User: The target is a lipoprotein from Flavobacterium, possibly one domain of it.

Target sequence: MKNGILYFTFLILFSCGNQPYELRFDKYEDLKETTNPRIKGWFPNIINSDSYDLRSDSHLNICDFVKFSYSENQSYDSIFLKNPKVTVASFQQKIKENENLKPKWFPNSEEINLNDFEIVLADGFDVARKKSTKEIFCICNPYRFPIR

Starting minibinder: QKVELTPEEKKQIEEVAKELLEELRKTSDPVEALNAKGNIKRHLRRLVPEEDDETAFERFVRENQ

Predicted complex (target, then binder):
């Protein structure tokens, strides 16, 4: 009985894993003009009109991944100046903890380094900028995991 | 592209937001508080996307005392 109950609970947890919500917008205007306003809750509120090639891969209530590009570094400088810093180690750990859910377009943890990335906390996301390629990567700070 | 939430998914989102509110109330670390508040607002944005973030947050806190 004990083993049967544990096995059933374990199967339920695996079976209840959320299907990812995959979203993509070529331009900021497409995101802004979407007819389904709930879509805005899958992206951080920091995204501005300089942004393009936006994508989200969301595992509801577990972990969200976001990527977008922008044209000019100045468009995002204030976000990275005014928000609390996140360490590279912390960002890497969050990627590792969610590696089984990570989409291919999101960097692996070993690709994150101090020379290329600056990382802040904004709108409940860890937000990493690679200035050389003008890309921003966001990962949620999932509540379901213990705060460390 | 579309996101269609089932009633069960909406309930789960609301429950996560309630858990985050408990964490927000417990923490004395301002960075943890900022993170919890941002996550609550993001979850509420999914449930009530027509409201501005602050209005939704204030109502949620009031309703979950």
């Amino acid at each position: 009985m004990k083993n049967g109950i544990l096995y059933f609970t374990f199967l339920i947890l695996f079976s209840c894993g959320n299907q990812p919500y995959e979203l993509r917008f070529d331009k900021y205007e497409d995101l802004k003009e979407t007819t389904n306003p709930r879509i805005k809750g899958w992206f951080p509120n920091i995204i501005n009109s300089d942004s393009y090639d936006l994508r989200s891969d969301s595992h509801l209530n577990i972990c969200d991944f976001v990527k977008f590009s922008y044209s000019e570094n100045q468009s995002y400088d204030s976000i990275f100046l005014k928000n609390p810093k996140v360490t590279v180690a912390s960002f890497q750990q969050k990627i590792k903890e969610n590696e089984n859910l990570k989409p291919k377009w999101f960097p692996n943890s070993e690709e994150i380094n101090l020379n290329d990335f600056e990382i802040v906390l904004a709108d409940g996301f860890d937000v990493a900028r690679k200035k050389s390629t003008k890309e921003i990567f966001c990962i949620c700070n999932p509540y379901r995991f213990p705060i460390r | 592209q579309k996101v269609e939430l089932t009633p069960e998914e909406k309930k789960q989102i609301e429950e996560v937001a309630k858990e985050l509110l408990e964490e927000l109330r417990k923490t004395s670390d301002p960075v943890e508080a900022l993170n919890a508040k941002g996550n609550i607002k993001r979850h509420l944005r999914r449930l009530v996307p027509e409201e501005d973030d602050e209005t939704a947050f204030e109502r949620f806190v009031r309703e979950n005392q």

Advisor: Every structure and binding effect discussed here is a computed prediction, not a measurement.

User: Is predicted binding to the target worse or better with E4D/K10E/L34Y/R46K in the binder?

Advisor: Better, so this becomes the parent for the next step. On helix 1, K10E turns a like-charge encounter with target R38 into a salt bridge. On helix 2, Y34 keeps leucine's contact with target P84, reaches L121 and hydrogen-bonds to N83. K46 loses arginine's hydrogen bonds but retains the salt bridge to target D64, while loop residue D4 stays peripheral. No single replacement can take the credit.

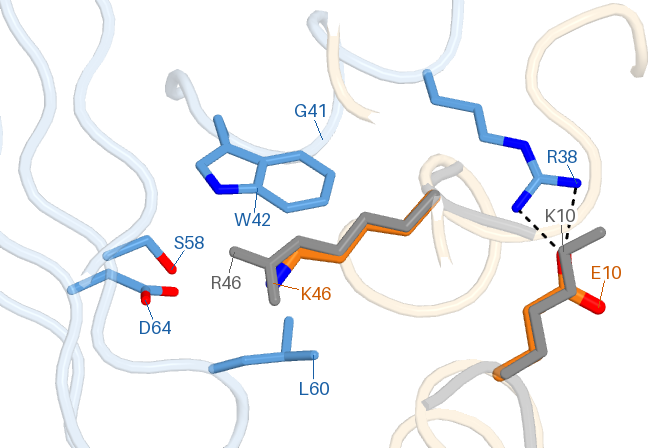
R46K and K10E near target R38, W42 and D64, with old side chains gray, new ones orange and target residues blue. Dashes in these pictures mark polar contacts in a single prediction; a bond that most other predictions lack is treated as absent in the text.

User: Is binding preserved in the Q1R/D29N/Y34D variant?

Advisor: No, it's predicted to be greatly reduced, and the parent stays. Aspartate at 34 loses tyrosine's contacts with target N83, P84 and L121, probably being too short and polar for that patch. The binder's first residue leaves target L23 and R24 for Y21. Loop position 29 has no lasting contact either way.

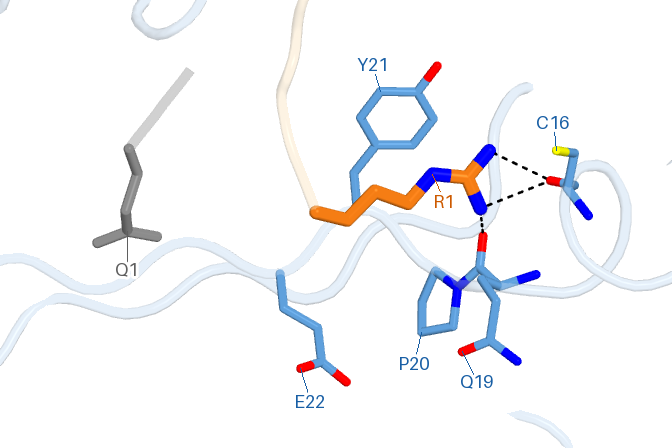
Q1R near target P20, Y21 and E22, with the old binder laid onto the new pose.

User: So if I introduce V16I/E50D, does binding go down?

Advisor: Yes, predicted binding drops, so neither is kept. I16 on helix 1 adds target Y143 to valine's N61 and P142, and loop residue D50 grazes target P37. Binder R45 loses a hydrogen bond to the target's K40 backbone, but the contacts don't clearly explain the drop.

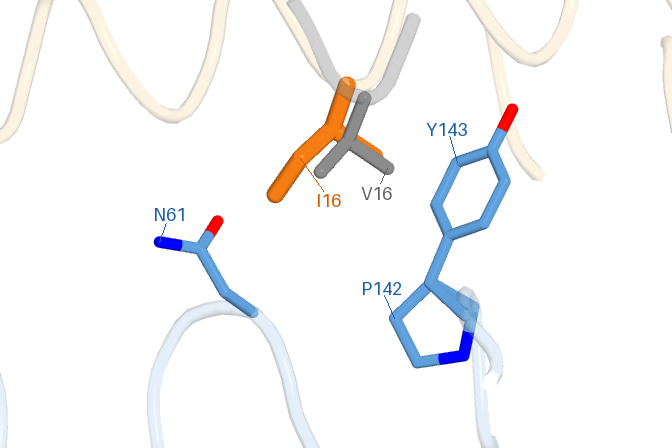
V16I beside target N61, P142 and Y143.

User: Is binding worse or better with Q1M/E9N?

Advisor: Worse in the prediction, so the parent stands. Methionine gives up glutamine's hydrogen bond to the target's R24 backbone and only brushes L23. On helix 1, the shorter N9 still hydrogen-bonds to target Y21 but no longer rests against it. Either loss could matter.

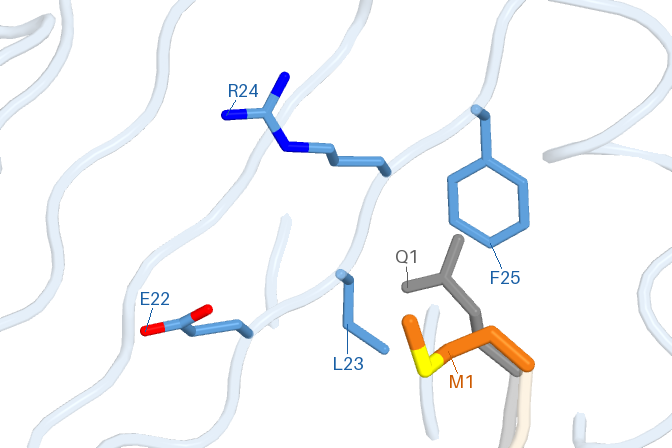
Q1M beside target E22, L23 and R24.

User: Does the E10H/V16G/Y34R/K46R variant preserve binding?

Advisor: No, modelled binding is much weaker, and it is set aside. H10 loses the salt bridge to target R38, G16 has no side chain to lay against target N61 and P142, and R34 loses target L121. R46 gains hydrogen bonds, apparently too little to compensate.

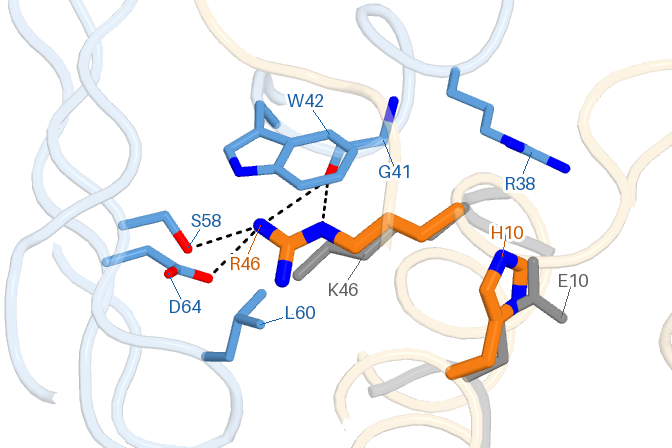
K46R and E10H near target R38, G41, S58 and D64.

User: If I introduce E10R/E19D/R42K, does binding go down?

Advisor: Yes, it's predicted to fall sharply, so the parent is unchanged. R10 puts positive charge back beside target R38, and the shorter D19 on helix 1 loses target Y143. On helix 2, K42 keeps the salt bridge to target D64 but lacks arginine's hydrogen bond to the G41 backbone.

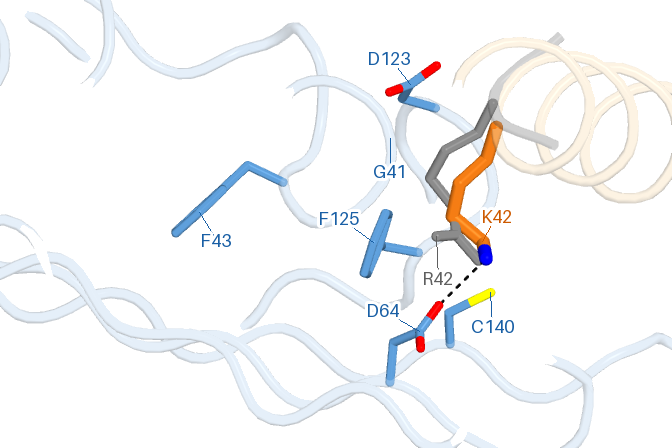
R42K among target G41, D64, F125 and C140.

User: Is binding worse or better with E10K/L20Q/Y34L/K46R?

Advisor: Worse by prediction, and none carries forward. This largely reverses the first step: K10 again faces target R38, and L34 loses target N83 and L121, although R46 regains its hydrogen bonds. Position 20 on helix 1 only skims the target before and after.

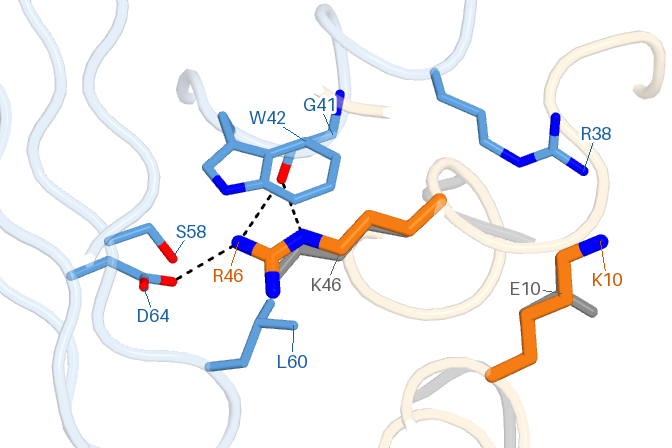
K46R and E10K near target R38, W42 and D64.

User: Is binding preserved with N35I/D53T?

Advisor: No, predicted binding is far poorer, and the parent stays. There, N35 on helix 2 lies against target L121, and D53 on helix 3 sits near the like-charged target D123. Removing that repulsion sounds helpful, but the variant cannot be placed reliably on the target, so the cause is unclear.

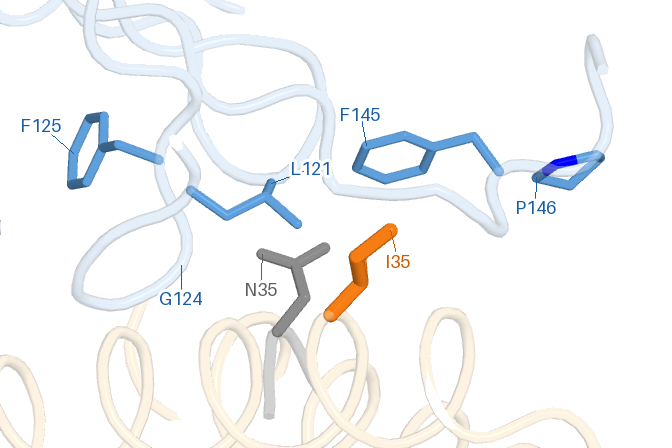
N35I with target L121, F145 and P146.

User: So does L5M/R42H/K46E/D53N make binding go down?

Advisor: Yes, steeply in the prediction, so it is dropped. No dependable arrangement emerges. In the parent, R42 and K46 both pair with target D64, so a mostly neutral histidine and a negative glutamate plausibly spoil that attraction. The effects of loop replacement L5M and of D53N can't be separated out.

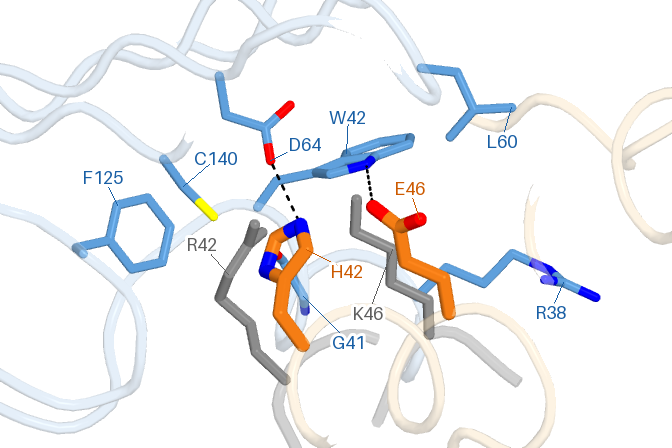
R42H and K46E with target G41, W42 and D64.

User: Is binding worse or better with K2E/E23Q/N39L?

Advisor: Better, as modelled, and this is the new parent. On helix 2, L39 extends asparagine's contact with target G124 to P142 and F145, a nonpolar patch that should suit leucine. Q23 on helix 1 also meets target F145, where glutamate had no steady partner, and E2 just brushes target N36. Covering that patch is a likely explanation, though no replacement is tested alone.

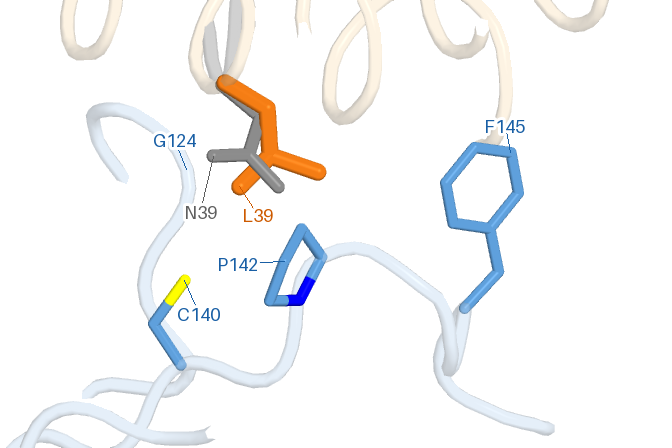
N39L beside target G124, P142 and F145.

User: Is binding preserved in the E10K/Y34L variant?

Advisor: No, computed binding is reduced, so E10 and Y34 stay. The salt bridge to target R38 becomes a like-charge pairing, and leucine keeps target P84 but loses N83 and L121. With position 46 unchanged, this suggests that at least one of these two residues contributes to the first step's gain.

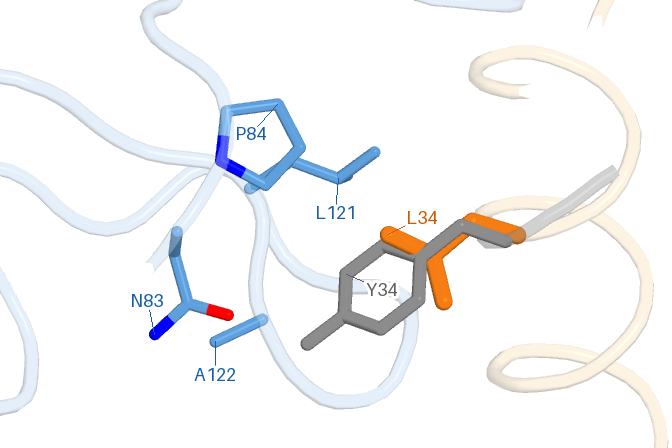
Y34L beside target N83, P84 and L121.

User: If I introduce D29W/G38R, does binding go down?

Advisor: Yes, the predicted drop is large, with no trustworthy placement, and the parent stands. Its loop residue D29 now forms a salt bridge with target R148, which tryptophan cannot make. G38 on helix 2 lies close to target D123 and G124, where arginine may not fit.

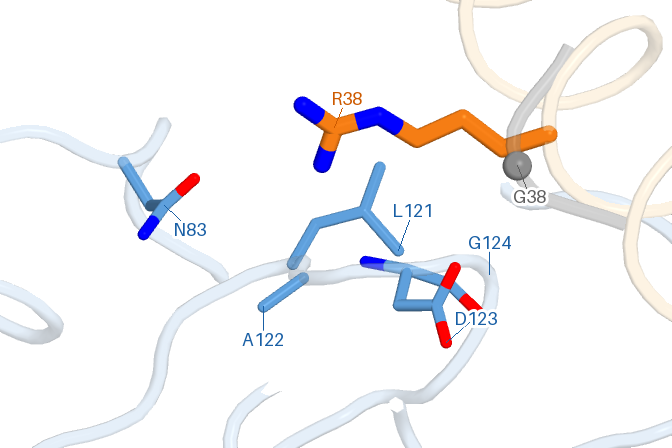
G38R with target A122, D123 and G124.

User: Is binding worse or better with E2F/V16I/N35S/G38I?

Advisor: Far worse in the prediction, and nothing is kept. The complex is too uncertain to read new contacts. In the parent, E2 is peripheral, V16 meets target N61, P142 and Y143, and N35 meets target L121. Crowding at binder position 38 is again possible, but positions 16 and 35 also change in earlier losing steps.

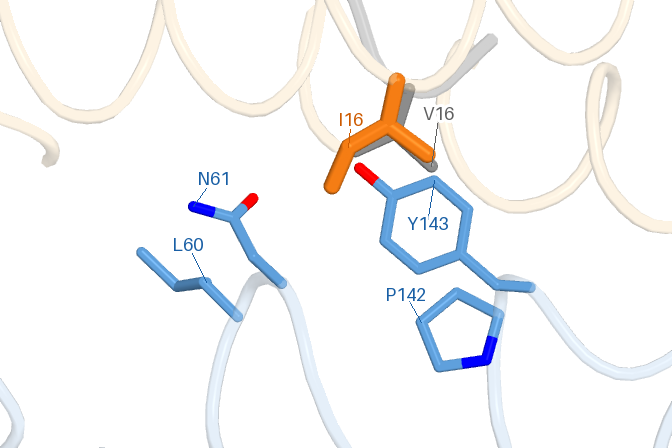
V16I with target L60, N61, P142 and Y143.

User: Is binding preserved in the Q1L/V3L/R45E/P49G variant?

Advisor: Yes, predicted binding is essentially preserved, though without a gain the parent stays. L1 loses the hydrogen bond to target R24, L3 still nestles against target Y21, I39 and W42, and loop residue G49 nearly lets go of target P37 and R38. On helix 2, E45 loses the salt bridge to target D123, but binder R42 picks one up, which may compensate.

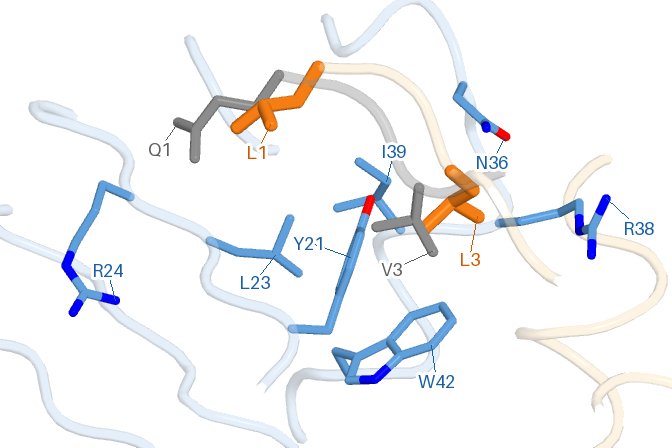
V3L and Q1L near target Y21, L23, R24 and W42.

User: So with Y34E/N35Q, does binding go down?

Advisor: Yes, it's expected to drop heavily, and both are discarded. Q35 keeps target L121 and adds P146, but E34 loses all of tyrosine's contacts. As with aspartate, an acid seems ill suited to the surface around target P84 and L121.

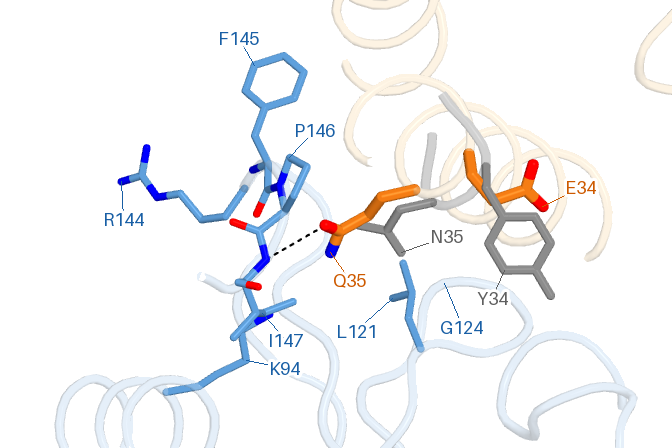
N35Q and Y34E near target L121, F145 and P146.

User: Is binding worse or better with L5M/L20N?

Advisor: Better by prediction, and both carry forward. N20 keeps leucine's contact with target F145 and adds a hydrogen bond to the P142 backbone, which leucine's side chain cannot offer. M5 stays against target R38 and W42 but loses Y21. The gain comes despite binder K46 losing its salt bridge to target D64; the new hydrogen bond is a plausible but unproven reason.

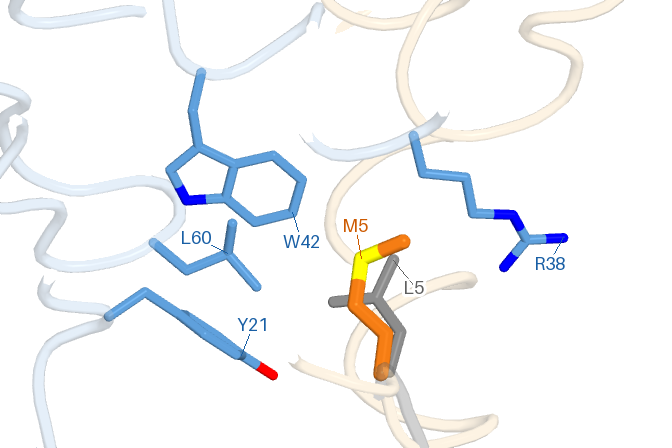
L5M beside target Y21, R38 and W42.

User: Which design is best overall?

Advisor: The one carrying K2E/E4D/L5M/K10E/L20N/E23Q/L34Y/N39L/R46K. It has a confidently modelled interface and is predicted to bind far better than the start.

Its sequence: QEVDMTPEEEKQIEEVAKENLEQLRKTSDPVEAYNAKGLIKRHLRKLVPEEDDETAFERFVRENQ

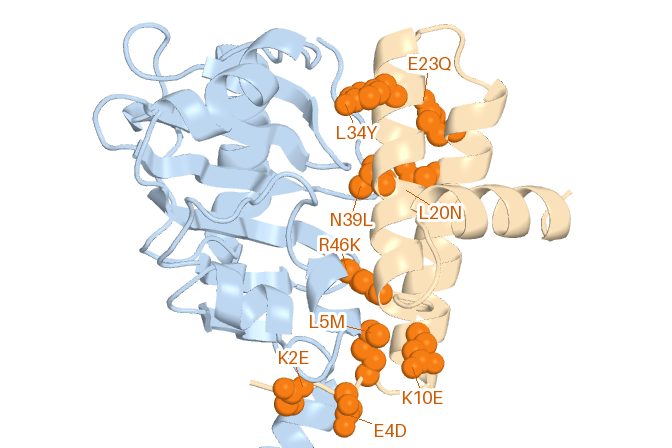
The final complex, with the target pale blue, the binder pale orange and side chains that differ from the start as orange spheres.

User: What does this target want from a binder?

Advisor: The predictions favor glutamate at binder position 10 facing target R38, and tyrosine at 34 to cover target P84 and L121 while hydrogen-bonding to N83. They favor positive side chains at 42 and 46 near target D64, with R42 holding the final salt bridge. Around target P142, Y143 and F145, they favor nonpolar V16 and L39 alongside the amides N20 and Q23. Nonpolar residues at binder positions 3 and 5 cover the target's Y21 and W42 region.

Designs fare worse with positive charge at 10, acids at 34 or 46, bulk at 38, or substitutes for V16 or N35, while 45 and 49 appear more tolerant. Every step combines replacements, so these preferences remain inferences.